Researcher: The target is a TIL domain-containing protein from Ditrysia: MTYWKYILCIYLLSFVSCEEKTTANVTCGPNEYLDDCPTKCPSDYCPKYDGEDRFACNKPKICPKPACKCRFNYRRACNGTCIPTRNCPPFPCNRPNEVFNPCPPLCPTDQCSQATPTGECPPQFGNILIVLPCNPRCRCKPHYWRNNGVCVPYDQCPNIIAAQTNSTECEEYEDAAIPL

The starting design is a 70-residue minibinder: GYEKMIEEFKDELETYALPPDLKHFLEVLIQVLEAKVFGDEKRAKALIDSLRREFGEFPDIRELLKYLSQ

Predicted complex (target, then binder):
Amino acid sequence: MTYWKYILCIYLLSFVSCEEKTTANVTCGPNEYLDDCPTKCPSDYCPKYDGEDRFACNKPKICPKPACKCRFNYRRACNGTCIPTRNCPPFPCNRPNEVFNPCPPLCPTDQCSQATPTGECPPQFGNILIVLPCNPRCRCKPHYWRNNGVCVPYDQCPNIIAAQTNSTECEEYEDAAIPL
Amino acid sequence: GYEKMIEEFKDELETYALPPDLKHFLEVLIQVLEAKVFGDEKRAKALIDSLRREFGEFPDIRELLKYLSQ
Repeated sequence: MTYWKYILCIYLLSFVSCEEKTTANVTCGPNEYLDDCPTKCPSDYCPKYDGEDRFACNKPKICPKPACKCRFNYRRACNGTCIPTRNCPPFPCNRPNEVFNPCPPLCPTDQCSQATPTGECPPQFGNILIVLPCNPRCRCKPHYWRNNGVCVPYDQCPNIIAAQTNSTECEEYEDAAIPL
Repeated sequence: GYEKMIEEFKDELETYALPPDLKHFLEVLIQVLEAKVFGDEKRAKALIDSLRREFGEFPDIRELLKYLSQ
């Protein structure tokens, strides 16, 4: 009757190895779905640094193995749980006048070309791949706009400077003739 | 206006690998915009209401749908 103990161990070992049999076995966790053609773009995890993500990957020619992915606008925390992307932990912002924003607004972007005095704009329907994903980023702090990668005050944006100087051409005339 | 956005969203669907939720959202959003171009406000409203139930937890989507609802 000692063989029964060995048979039971073999049975248990077979049960432990059943991970290699994946039939209807892919039960995705909370806030996950089974993706039958997953891409690595974007990463499923909360980004660890600014600019880690890429949101626009071409369709793969050959589908990888199916995998559980986080829902749209969810990312995996360190423990592997899918959490709302806006709840991802902050990462350092190393450039001057930047702050971490877990879900920056669609509009305006922080570029000088879209700068307004108040940072207000109507909703945009342009590139939806940029609009809808909540993408944690280092953004220019309020009232700052990005020029050549550097956050500068509104009145230091090149397009704003040009608008301010359109009435004066410093090299041709004595601007001091105008009172003010 | 909406006709150009419909074309752009269709191109994105064809070109890029999108998460199924985002793909589904874009497909229904295209139908909303097509319904509005066609003047079928009843269909547009029904589709918007379905998107609001599925995606209403996302603030930016709520604002987009609010704008489309007038």

How does it sit?

Modeller: All structures and outcomes here are predictions, with no experiment behind them. The binder's Leu13 and Thr15, ending helix 1, make backbone hydrogen bonds to target Lys59. In the following loop, Tyr16 rests against target Ala56 and Cys57, and Ala17 pairs backbones with that cysteine. On helix 2, Pro20 meets target Tyr33, Asp21 forms a salt bridge with target Arg71, and both Asp21 and Leu22 lean on target Phe72.

Researcher: Does A17Y+L26H make the binder stick better?

Modeller: No, predicted binding stays roughly where it was. Tyr17 keeps the backbone bond to target Cys57, adding a hydrogen bond to target Asp35 and contact with Thr39. On helix 2, where Leu26 had no steady partner, His26 reaches target Ile130 and Val131. The pose shifts without net benefit, so the start remains our reference, the design to beat.

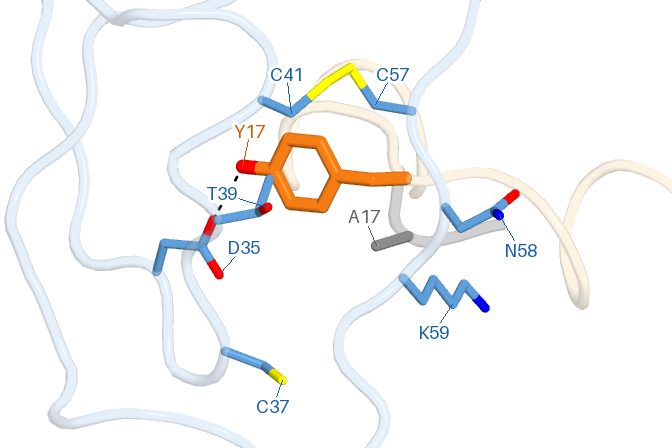
A17Y, with the old side chain gray, the new one orange, and target residues including Asp35, Thr39 and Cys57 blue. Throughout, dashed lines are the polar contacts of just the one model drawn; a bond that most other predictions lack is treated as absent in the text.

Researcher: Is the effect of P59A on affinity positive, negative or null?

Modeller: Null, as modelled. Binder Pro59, on helix 4, only grazes target Arg86, and alanine finds no lasting contact, so little seems at stake.

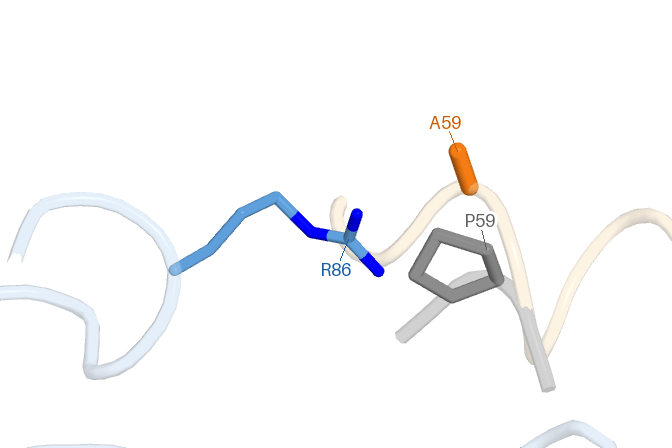
P59A beside target Arg86.

Researcher: Is the Y16S variant stronger or weaker than the reference?

Modeller: Far weaker, by prediction. The loop's tyrosine lay against target Ala56 and Cys57, and with serine the binder cannot be placed reliably. Serine may be too short to cover that surface.

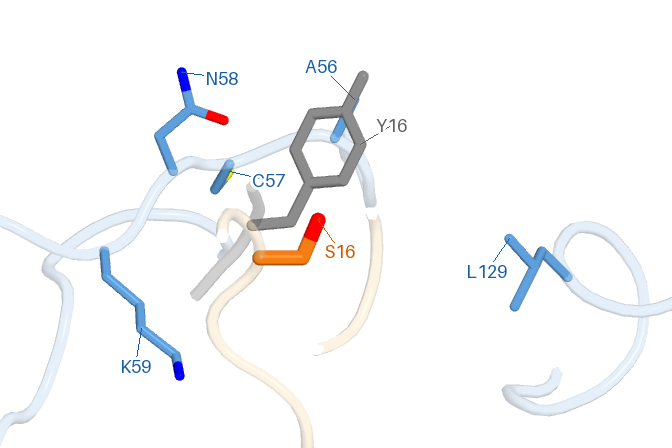
Y16S near target Ala56, Cys57 and Asn58.

Researcher: Is Y16K an upgrade?

Modeller: No, more of a predicted sidegrade. The pose shifts, and Lys16 lies along target Asn58 and hydrogen-bonds to it. This suggests that reach matters more here than an aromatic ring. Tyrosine stays.

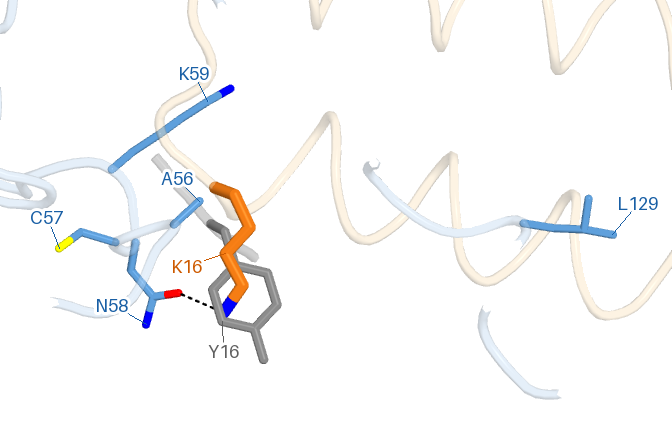
Y16K near target Ala56, Cys57 and Asn58.

Researcher: Could P20R+D60K boost binding?

Modeller: Yes, a boost is predicted, and this becomes the reference. On helix 4, Asp60 hardly reached target Val131. Lys60 hydrogen-bonds to the target backbone at Pro104, Val131 and Pro133, and lies against Pro105, Leu106 and Leu132. Backbone carbonyls suit lysine's positive tip much better than a carboxylate. Arg20 keeps proline's contact with target Tyr33 and adds a backbone hydrogen bond. The pose shifts, bringing binder Leu22 and Leu26 onto target Leu129. This variant alone cannot divide the credit.

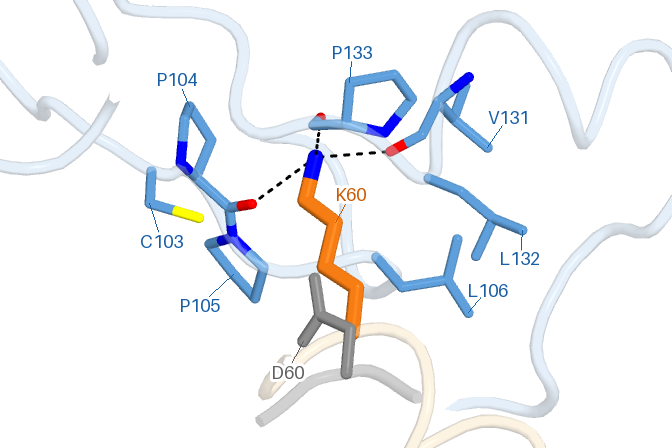
D60K among target Pro104, Leu106, Val131 and Pro133.

Researcher: Where does L26H alone land relative to the reference?

Modeller: Far below it, with no dependable pose predicted. Leu26 now touches target Leu129, and polar histidine may fit that greasy spot poorly. Its earlier tolerance came alongside A17Y and in another pose.

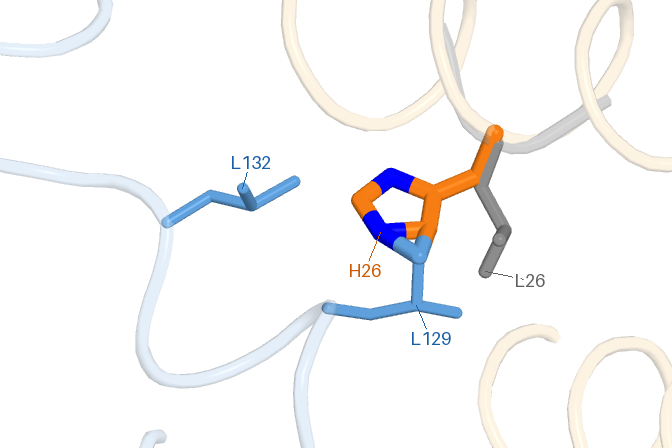
L26H beside target Leu129 and Leu132.

Researcher: Does E14W make the binder hold on better?

Modeller: No, computed binding is much worse. Glu14, on helix 1, merely brushes target Lys59, yet tryptophan leaves no convincing pose. That faint contact does not explain the loss.

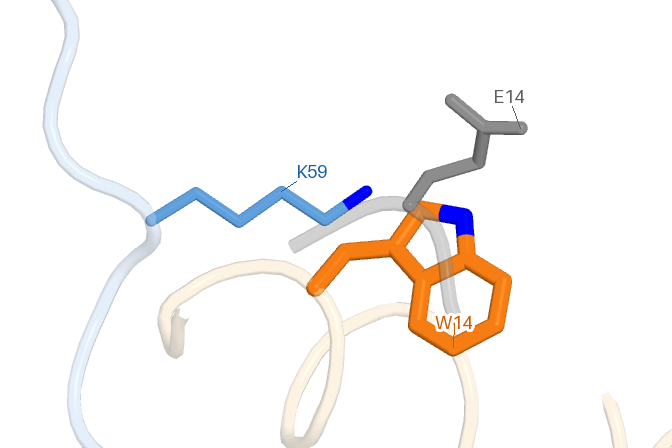
E14W laid onto the earlier design's pose, near target Lys59.

Researcher: Is the effect of K60W positive, negative or null?

Modeller: Strongly negative in the prediction. Lysine's backbone hydrogen bonds vanish, and Trp60 settles on target Phe72 in a shifted pose, while binder Phe58 loses target Phe72 and Asn73. A rigid ring apparently cannot replace the flexible, charged donor.

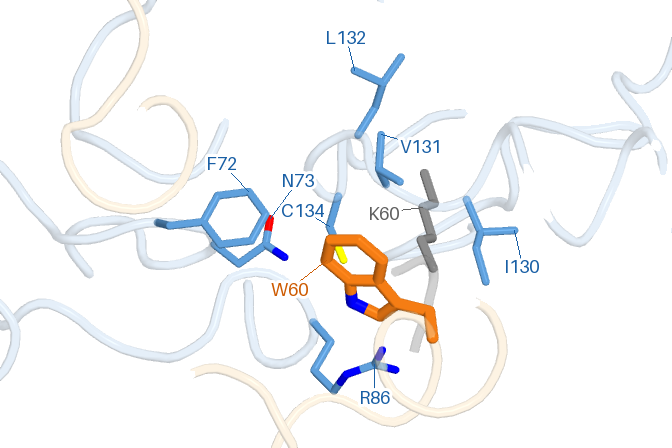
K60W with target Phe72, Asn73, Val131 and Leu132.

Researcher: Is the R20E variant a stronger or weaker binder?

Modeller: Neither, it is predicted about on par. Glu20 still rests on target Tyr33, though without the hydrogen bond. Tolerance of a charge reversal suggests that D60K supplied most of the earlier gain. Arginine stays.

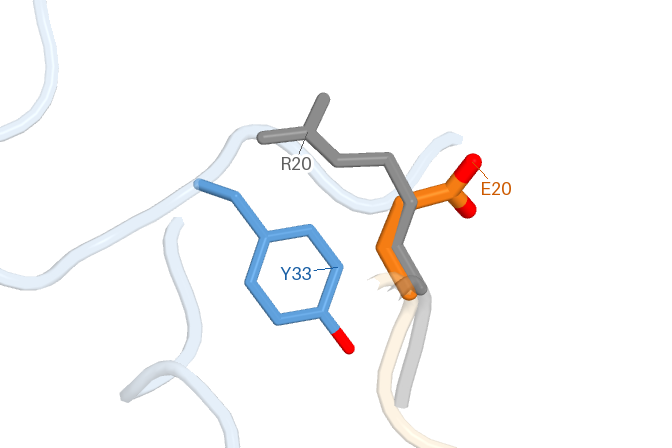
R20E beside target Tyr33.

Researcher: Is E14K+Y67V an upgrade?

Modeller: No, a modelled sidegrade, and neither is kept. Lys14 skims target Lys59 as glutamate did. On helix 4, Val67 trades tyrosine's faint touch on target Phe125 for packing against Pro123. Binder Leu68 gains target Phe125, but binder Leu22 and Leu26 leave target Leu129, so the changes may cancel.

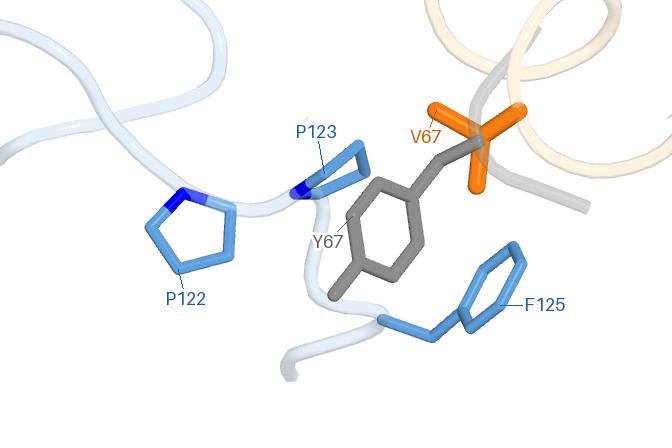
Y67V near target Pro122, Pro123 and Phe125.

Researcher: Could L26G strengthen binding?

Modeller: Yes, it is expected to, and it joins the reference. Glycine gives up most of leucine's contact with target Leu129, but binder Glu12 gains hydrogen bonds to the backbone of target Ile128 and Leu129. Although glycine usually costs helix stability, removing the side chain may let this target loop settle against helix 1.

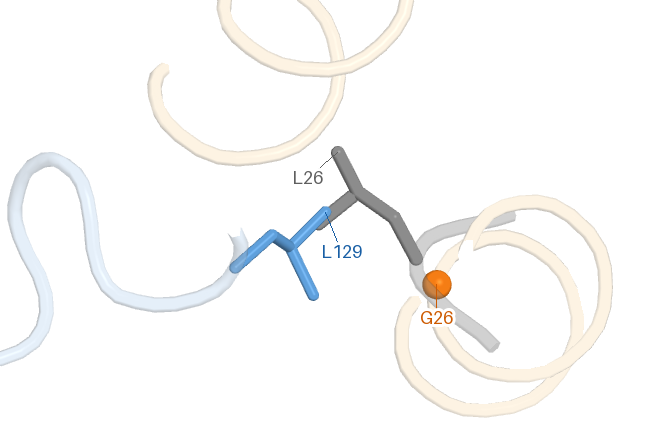
L26G beside target Leu129.

Researcher: Where does D21E land?

Modeller: On par with the reference, as computed. Glu21 keeps aspartate's salt bridge to target Arg71 and contact with Phe72, adding a hydrogen bond to the latter's backbone. The extra reach brings no clear benefit, so aspartate stays.

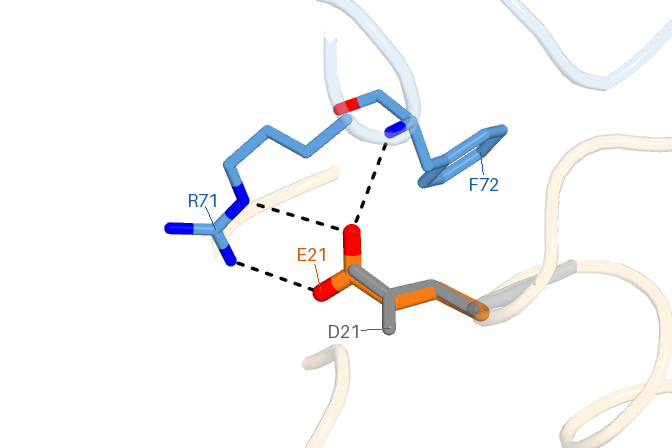
D21E with target Arg71 and Phe72.

Researcher: With Gly26 in the binder, does E14W make it stick better?

Modeller: No, predicted binding again falls sharply, and the placement is uncertain. Glu14 still scarcely meets target Lys59. Since lysine was tolerated alongside Y67V, tryptophan's bulk or hydrophobicity is a likelier cause than the lost negative charge.

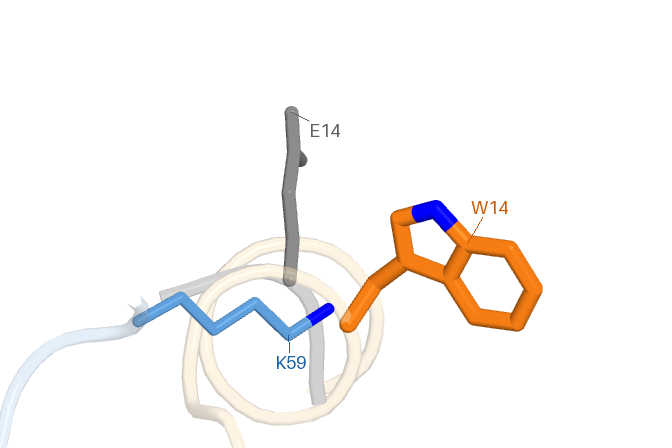
E14W overlaid on the earlier design's pose, beside target Lys59.

Researcher: Is the effect of L18M+I61L positive, negative or null?

Modeller: Negative, by prediction, and the pose is different. In the binder's loop, Leu18 touched target Leu129, whereas Met18 meets Ile128. On helix 4, Ile61 spanned target Phe72 and Leu132, whereas Leu61 meets Ile130. Both remain hydrophobic, so shape probably matters, though neither substitution can be blamed alone.

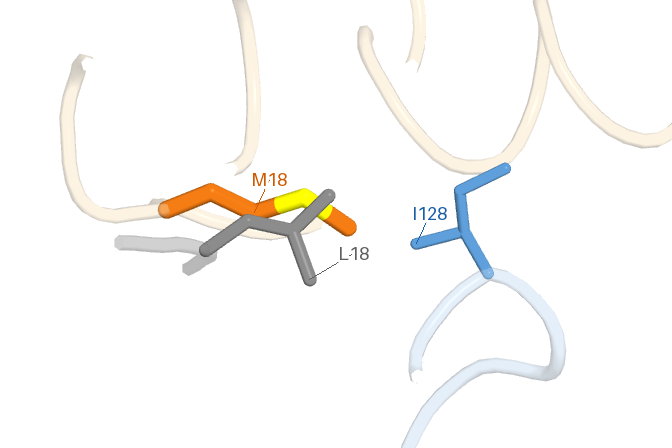
L18M near target Ile128, with the old binder laid onto the new pose.

Researcher: Is the L13Y variant stronger or weaker?

Modeller: Much weaker as modelled, with no trustworthy pose. Leu13 holds target Lys59 through a backbone bond while nestling against target Leu129. Tyrosine's larger, polar-tipped ring may not fit there.

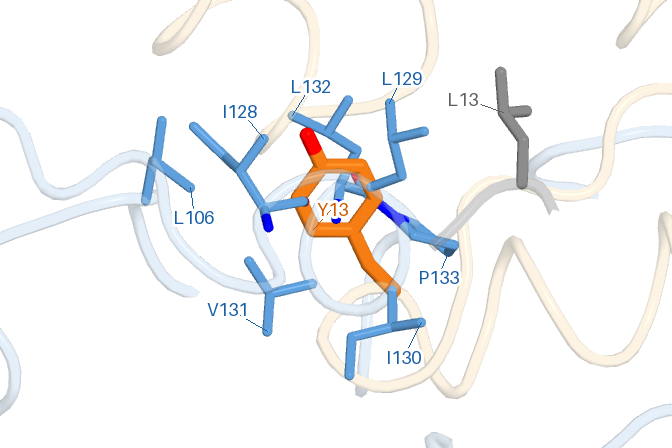
L13Y laid onto the earlier design's pose, near target Ile128, Leu129 and Ile130.

Researcher: Is F9V an upgrade?

Modeller: Yes, a predicted upgrade, and it is carried forward. On helix 1, Phe9 touched target Phe125, Ile128 and Leu129, and valine keeps the latter two. Binder Met5 gains target Ile128, binder Glu57 forms a salt bridge with target Arg71, and binder Glu63 bonds to the backbone of target Cys107. Binder Arg20 loses its hydrogen bond to target Tyr33, and Lys60 its contact with target Pro105. The smaller side chain plausibly lets the whole binder seat better.

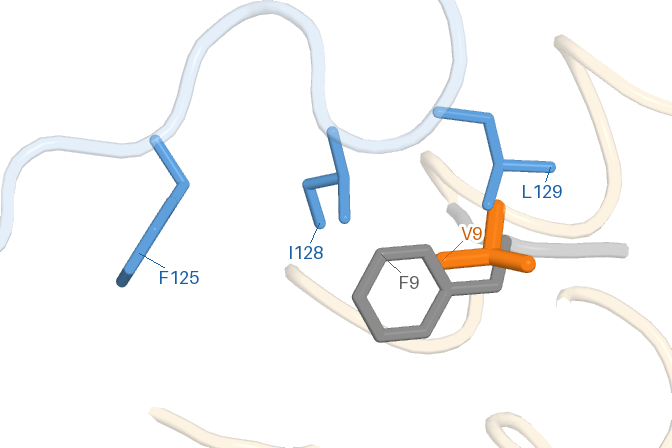
F9V with target Phe125, Ile128 and Leu129.

Researcher: Could D21E boost binding on this reference?

Modeller: No, predicted binding stays level, so it is not kept. Asp21 now only grazes target Phe72. Glutamate packs there, bonds to its backbone and restores the salt bridge to target Arg71. That may add little because binder Glu57 already engages the arginine.

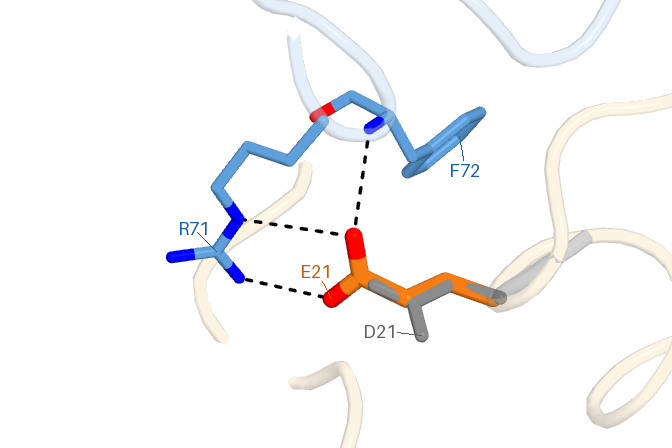
D21E beside target Arg71 and Phe72.

Researcher: Which design is best overall?

Modeller: The one carrying F9V+P20R+L26G+D60K, which ranks far above the start and has a confidently predicted interface: GYEKMIEEVKDELETYALPRDLKHFGEVLIQVLEAKVFGDEKRAKALIDSLRREFGEFPKIRELLKYLSQ

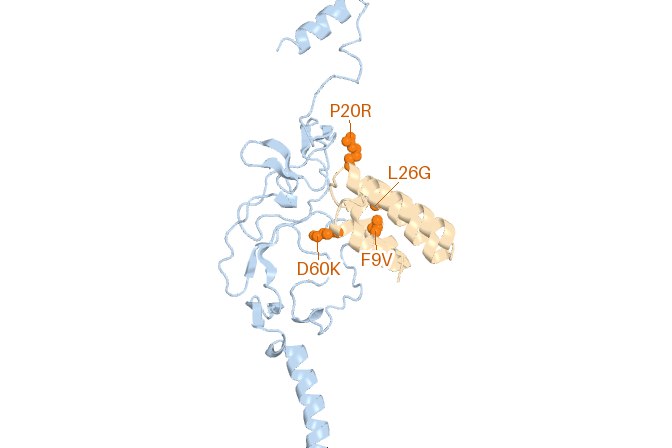
The final complex, with the target pale blue, the binder pale orange, and side chains that differ from the start as orange spheres.

Researcher: What does this target want from a binder?

Modeller: The predictions favor hydrophobic cover for its loops. Binder Val9, Leu13, Leu18, Leu22 and Phe25 gather around target Leu129, while binder Leu22 and Ile61 span target Phe72 and Leu132. They also favor hydrogen bonds to the target's backbone, from the side chains of binder Lys60, Glu12 and Glu63 and the main chain of Thr15 and Ala17.

On the binder, that means lysine at 60, a small hydrophobic residue at 9, glycine at 26, and a long side chain such as tyrosine or lysine at 16. Position 20 accepts either charge, and 21 either acid. The predictions argue against tryptophan at 14 or 60, tyrosine at 13, serine at 16, the L18M+I61L pair, and histidine at 26 once that position faces target Leu129.